A methionine sits on one of the target's helices, with an alanine and aromatic rings from the binder gathered around it. The target is a pentatricopeptide repeat-containing protein from Acer, and our binder is a 64-residue minibinder.

Target sequence: MYAESGEAESARKVFSDLKRKDTMAWTSMIIGLAMHGHGEEALSTFKRMQEDATVSPDQITYIGVLCACSHVGLVEKGQRHFTEMINVYGIEPTIEHYGCMVDLLSRAGYFEEAERLFRKQQQL

Starting binder: MSEREALKKLFLEALKAYFKYMGLNREQLLRVAYAVEKQLTEKYGFPKEEIEEELRRIIEEVER

Folding the sequences together gives this model.
Amino acid sequence: MYAESGEAESARKVFSDLKRKDTMAWTSMIIGLAMHGHGEEALSTFKRMQEDATVSPDQITYIGVLCACSHVGLVEKGQRHFTEMINVYGIEPTIEHYGCMVDLLSRAGYFEEAERLFRKQQQL
Amino acid sequence: MSEREALKKLFLEALKAYFKYMGLNREQLLRVAYAVEKQLTEKYGFPKEEIEEELRRIIEEVER
């Protein structure tokens, strides 16, 4: 596990030591942090990625970002990143992106909004 | 291990964690794996056969 083992320390070290961090490097850290219970750190890492003009988030990056929001329970931030993915980066939502958002909204009790996104997910 | 190989391993381990955590069904797993394969081979130049084998192993492990 990234947070509880030498693997996490090793992953952060590899990332830190890269001379140039491309989209794959940032995405790897964001997903790894999100999936191992470090959702807030994943989102801070994503903010740093966005500050680097030489890289751009892709659909896989956003799977990590939205899952991080879902794990932490950040409804408003998750909704903003979902809209940002579409409107700023032109990334069309996949079934996986909708799944993260439906999960987030459902657990937070936003059932009407979750149902709307679930219906859009089913059209894919 | 080269930086490029270390990065590939880091990415694939993160993907495996994502697959395990989300409980994706086979169709979803294959869809994400296909997108990853295209990116790693076409954008980053990793050998296609190598990536296909690594992704197949990950999917098999997750589906067990």
């Amino acid at each position: 596990m990234y947070a509880e083992s030498g693997e996490a320390e090793s992953a952060r070290k590899v990332f830190s030591d890269l001379k140039r961090k491309d989209t794959m490097a940032w995405t790897s850290m964001i997903i790894g942090l999100a999936m191992h219970g470090h959702g807030e750190e994943a989102l801070s890492t994503f903010k740093r990625m966005q500050e680097d003009a030489t890289v751009s988030p892709d659909q896989i990056t956003y799977i990590g970002v939205l899952c991080a929001c879902s794990h932490v329970g950040l409804v408003e931030k998750g909704q903003r990143h979902f809209t940002e993915m579409i409107n700023v980066y032109g990334i069309e939502p996949t079934i996986e992106h909708y799944g993260c958002m439906v999960d987030l909204l459902s657990r937070a009790g936003y059932f009407e909004e979750a149902e709307r996104l679930f219906r859009k997910q089913q059209q894919l | 291990m080269s930086e490029r190989e270390a990065l590939k391993k880091l990415f694939l381990e993160a993907l495996k964690a994502y697959f395990k955590y989300m409980g994706l069904n086979r169709e979803q797993l294959l869809r994400v794996a296909y997108a990853v394969e295209k990116q790693l081979t076409e954008k980053y130049g990793f050998p296609k056969e190598e990536i296909e084998e690594e992704l197949r192993r990950i999917i098999e492990e997750v589906e067990r």

That methionine is the target's M35. The binder's first helix runs past it, from target L18 across to H71, while the second helix reaches target M24, D58 and E96. All structures and binding effects here are computed, not measured, and they may be mistaken. We compare each variant with the baseline, the best design so far.

## Variant 1: A14L

We begin on the binder's first helix, where A14 rests against target I31, and put in leucine. Predicted affinity drops sharply. The variant has no reliable docked structure, which suggests that this spot leaves little room beyond a methyl group.

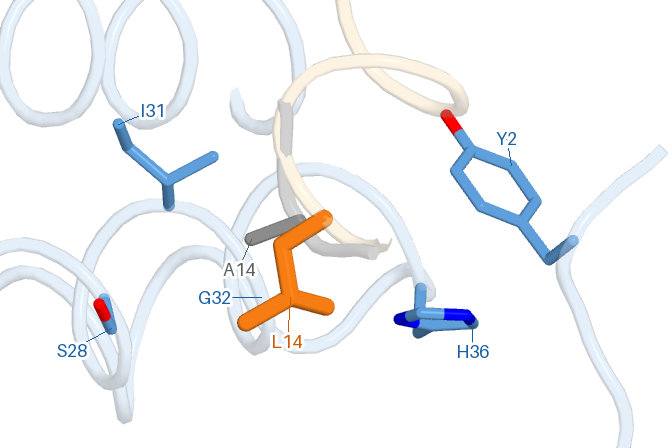
A14L near target S28, I31 and G32, with the old side chain gray, the new one orange and target residues blue. Only one of the repeated predictions is pictured each time, with dashes for its possible hydrogen bonds; the text follows the consensus of the predictions, so the two can differ.

## Variant 2: Q39R

On the second helix, binder Q39 hydrogen-bonds to target D58. With arginine there, the modelled grip neither tightens nor loosens appreciably. R39 forms a salt bridge with D58, and binder L10 picks up target V14. Perhaps the cost of pulling charges out of water cancels the gain. We keep glutamine.

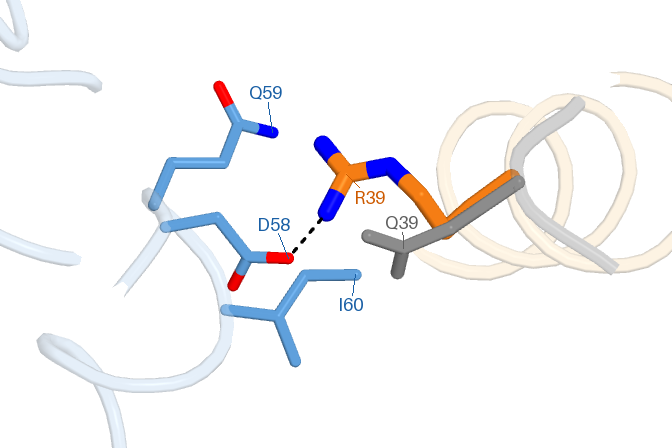
Q39R beside target D58, Q59 and I60.

## Variant 3: Y21R

Binder Y21 lies against target M35 and H71 and hydrogen-bonds to that histidine. The arginine variant is predicted to bind far more strongly than the baseline. R21 keeps M35 but gives up H71, while binder M22 now reaches M35 too. A flexible chain may let its neighbour settle in, though these contacts hardly explain so large a gain. Y21R joins the baseline.

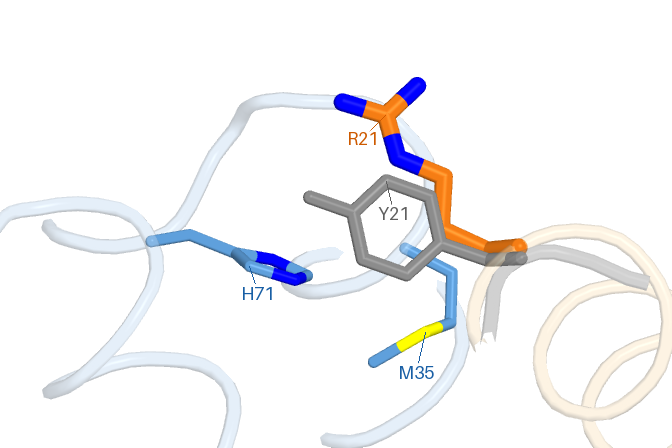
Y21R with target M35 and H71.

## Variant 4: V36I

Binder V36 only grazes target I60, and isoleucine adds one carbon. The predicted hold is weaker. I36 does meet I60, but binder M22 loses M35, so filling this gap may disturb the fit elsewhere.

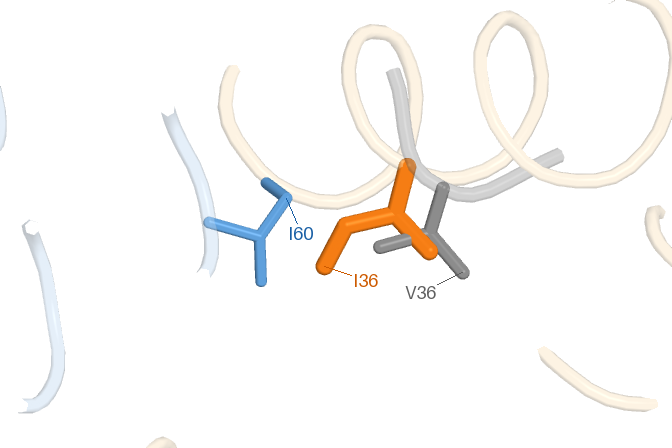
V36I next to target I60.

## Variant 5: R31I

Binder R31 leans on target I95 and makes a salt bridge with E96. Give the binder isoleucine here, and we expect a much less stable complex. No convincing pose emerges. Isoleucine is hydrophobic, like arginine's stem, but cannot pair with glutamate, and that is probably what is missing.

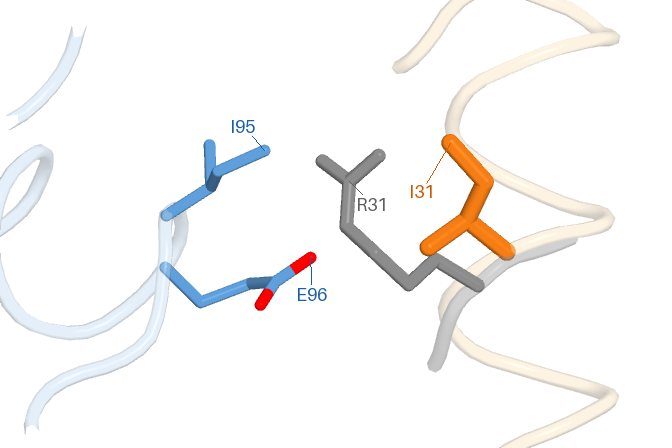
R31I with target I95 and E96.

## Variant 6: F11L

Binder F11 contacts target M24, S28 and I60, and its backbone hydrogen-bonds to S28. The predicted effect of leucine on affinity is detrimental. L11 retains only its packing with S28, and the binder shifts: its E3 and L7 meet target V14, while its A17 leaves M35. Leucine's forked shape may sit awkwardly here.

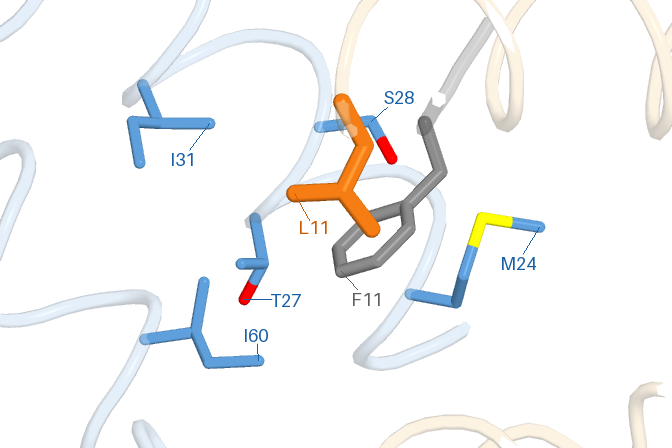
F11L among target M24, S28 and I60.

## Variant 7: Y44L

Binder Y44 lies on target M24 and hydrogen-bonds to its backbone. With leucine in its place, predicted affinity goes down. L44 still touches M24 but has no hydroxyl to offer, so the lost polar contact is a plausible cause.

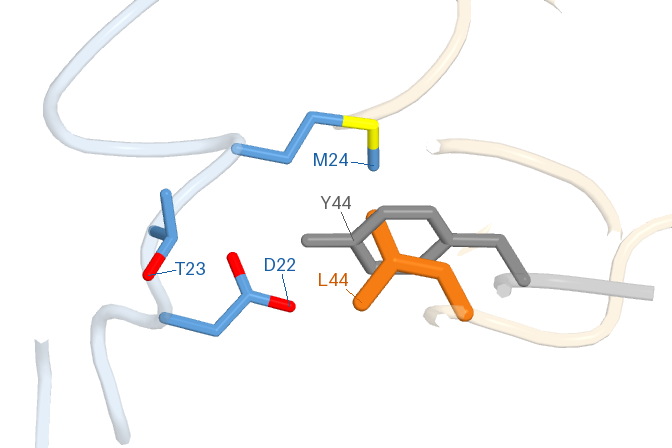
Y44L beside target D22, T23 and M24.

## Variant 8: Y44W

Now tryptophan replaces that same tyrosine against target M24. The modelled grip loosens greatly, and the binder can no longer be placed with confidence. An aromatic ring alone seems insufficient: tyrosine's size and hydroxyl may both matter. Y44 stays.

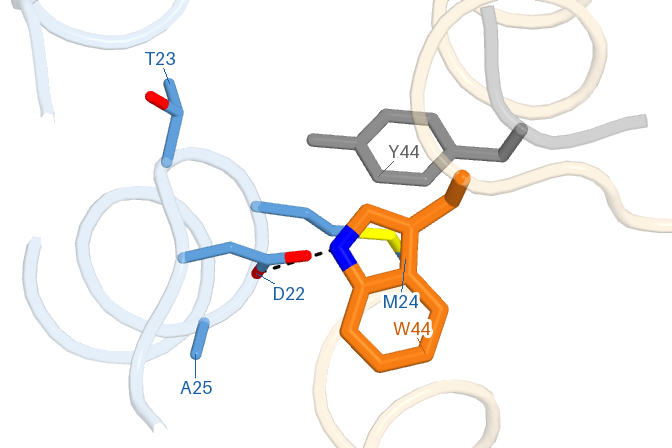
Y44W beside target D22, M24 and A25.

## Variant 9: M22I

Binder M22 spans target M35 and C67, and we change it to isoleucine. This variant is predicted to bind less strongly than the baseline. I22 scarcely brushes either partner, presumably because a shorter chain, branched near the backbone, lacks methionine's reach.

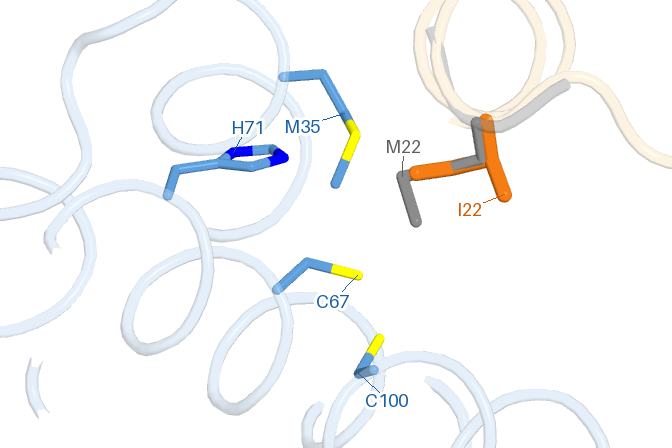
M22I with target M35 and C67.

## Variant 10: Y18H

Binder Y18 nestles against target M35 and I63. With histidine, the computed hold is far weaker, and there is no trustworthy pose to inspect. A smaller, more polar ring is probably a poor cover for these hydrophobic side chains.

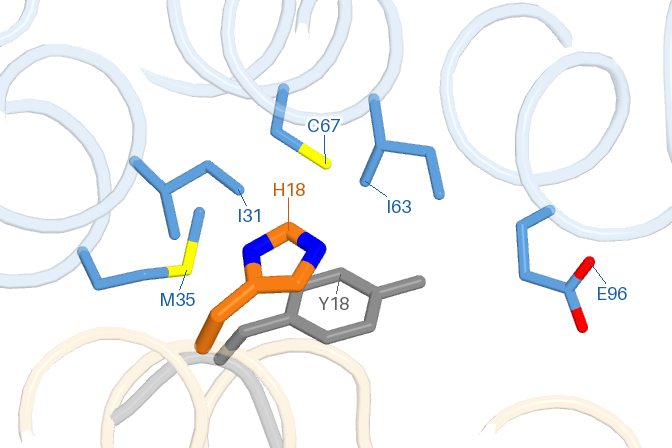
Y18H laid onto the earlier design's pose, near target I31, M35 and I63.

## Variant 11: F11M

We return to binder F11, with its contacts to target M24, S28 and I60, and try methionine. The complex is predicted to be much more stable. M11 itself touches only M24, but binder L10 gains target F15 and binder Q39 gains M24. Binder Y44 loses its backbone hydrogen bond to M24, so that particular bond appears dispensable here.

An unbranched, flexible chain may let the surrounding residues settle in a way that neither phenylalanine nor leucine allows. We carry F11M forward alongside Y21R.

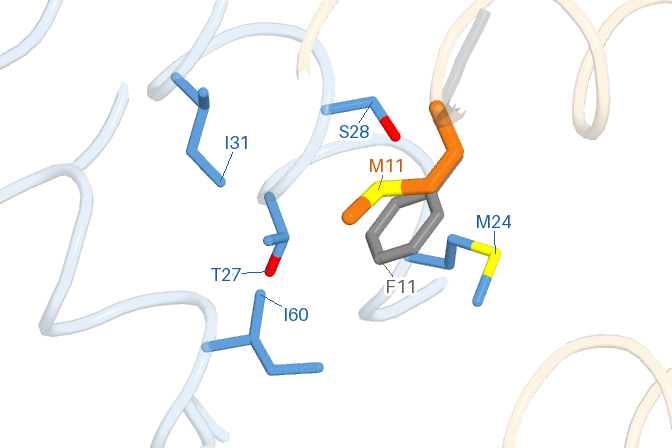
F11M among target M24, S28 and I60.

## Variant 12: E3V

Binder E3 touches the target's loop residues L18 and K19 and hydrogen-bonds to the K19 backbone. The expected effect of valine on affinity is severely detrimental. No dependable pose is found. Valine is short and has no side-chain acceptor, so it probably cannot secure this end of the helix.

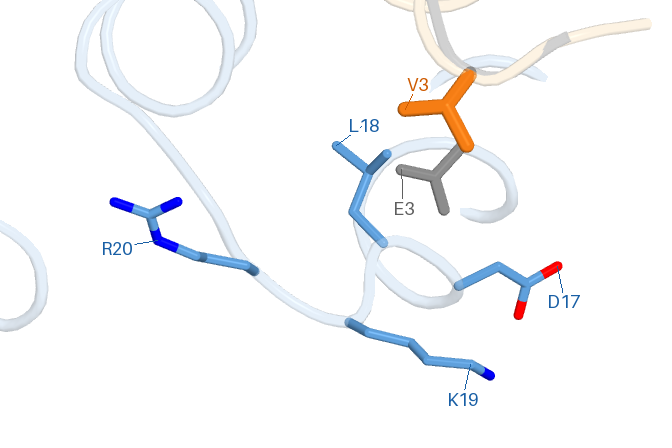
E3V by the target loop at L18, K19 and R20.

## Variant 13: E3D

Aspartate keeps the charge of binder E3, which holds target L18 and K19, but is one carbon shorter. Predicted affinity falls steeply. D3 lands on target V14 as the binder shifts, pulling its L10 off F15 and S28 and its M11 off M24. Charge alone seems not to be enough without glutamate's reach.

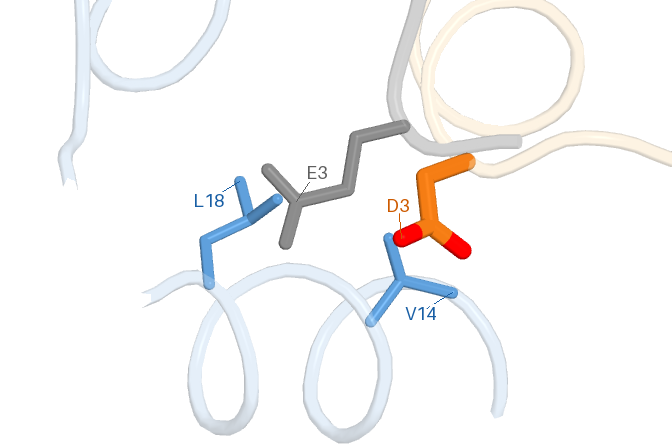
E3D with target V14 and L18, the old binder laid onto the new pose.

## Variant 14: L10H

Binder L10 sits among target A11, V14, F15 and S28. With histidine, the modelled grip loosens. H10 hydrogen-bonds to target E7 and touches target A8, A11, M29 and G32, but the binder moves and its E3 lets go of K19. The new contacts apparently cannot replace leucine's fit in the hydrophobic patch.

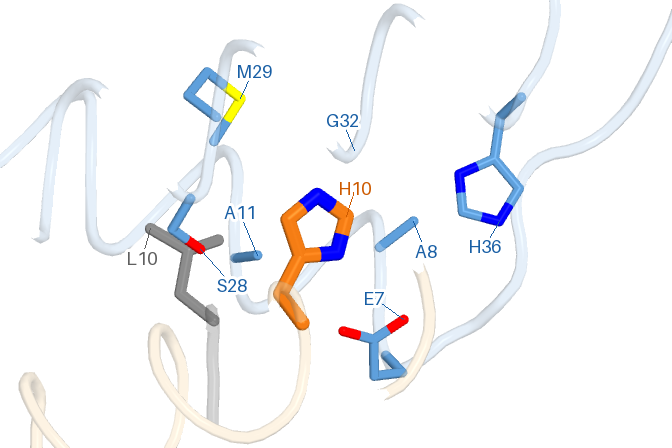
H10 of the L10H variant near target E7, A8, A11, M29 and G32.

## Variant 15: L10A

Next we trim binder L10, in that same patch around target V14 and F15, to alanine. This variant is predicted to bind far less strongly than the baseline. A10 merely skims target E7 and A11, the pose slips, and binder E3 loses target L18 and K19. Leucine's hydrophobic bulk likely keeps the helix in register.

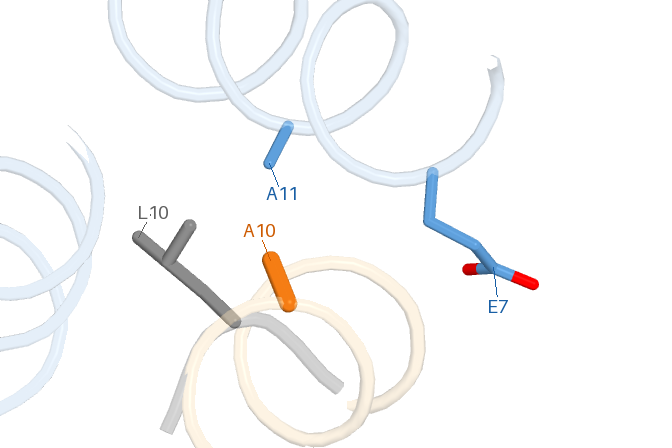
L10A with target E7 and A11, the old binder laid onto the new pose.

## Variant 16: A6K

Binder A6 makes only glancing contact with target V14, and we substitute lysine. The predicted hold is stronger. K6 lies against target L18, and binder A17 gains target H36. No salt bridge appears, so the benefit may come from lysine's hydrocarbon stem. We keep this change.

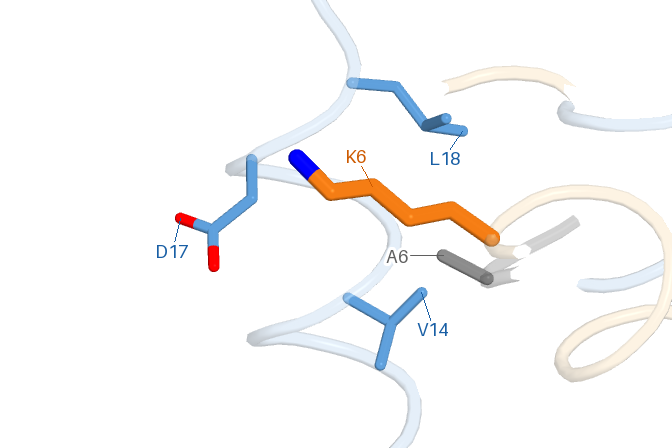
A6K near target V14, D17 and L18.

## What this target wants

The best design is A6K/F11M/Y21R, with a confidently modelled interface and far stronger predicted binding than the starting binder.

Final binder: MSEREKLKKLMLEALKAYFKRMGLNREQLLRVAYAVEKQLTEKYGFPKEEIEEELRRIIEEVER

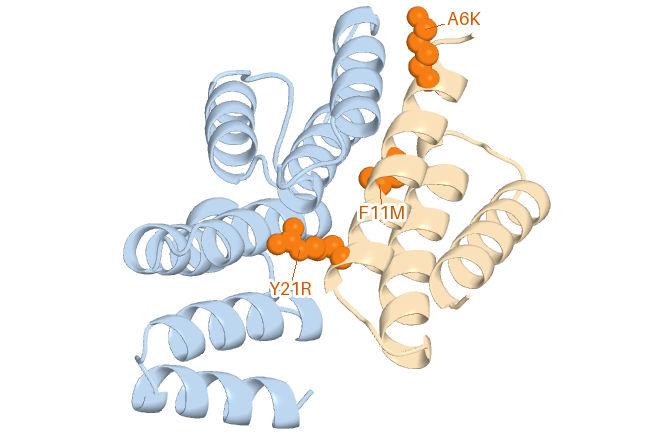
The final complex, target pale blue and binder pale orange, with the A6K, F11M and Y21R side chains as orange spheres.

Along the binder's first helix, the predictions favor glutamate at 3 to reach the target's K19 backbone, lysine at 6 against target L18, and leucine at 10 for the patch around target V14 and F15. They favor flexible methionine at 11, by target M24, and small alanine at 14, by target I31.

Around target M35, they favor the binder's Y18 ring and the long chains of its R21 and M22. In the final model, R21 also touches target H71 and hydrogen-bonds to target Y2 and the M35 backbone.

On the second helix, they favor arginine at 31 for target E96, valine over isoleucine at 36, and tyrosine at 44, which ends up on target M24 and hydrogen-bonded to target D22. At binder position 39, glutamine and arginine serve about equally.

The changes to avoid, on these predictions, are extra bulk at binder positions 14, 36 and 44, shorter side chains at 3, 10 and 22, leucine at 11 or 44, histidine at 10 or 18, and loss of the arginine at 31. A new contact is no guarantee of better predicted binding, so check what each change does to the rest of the interface.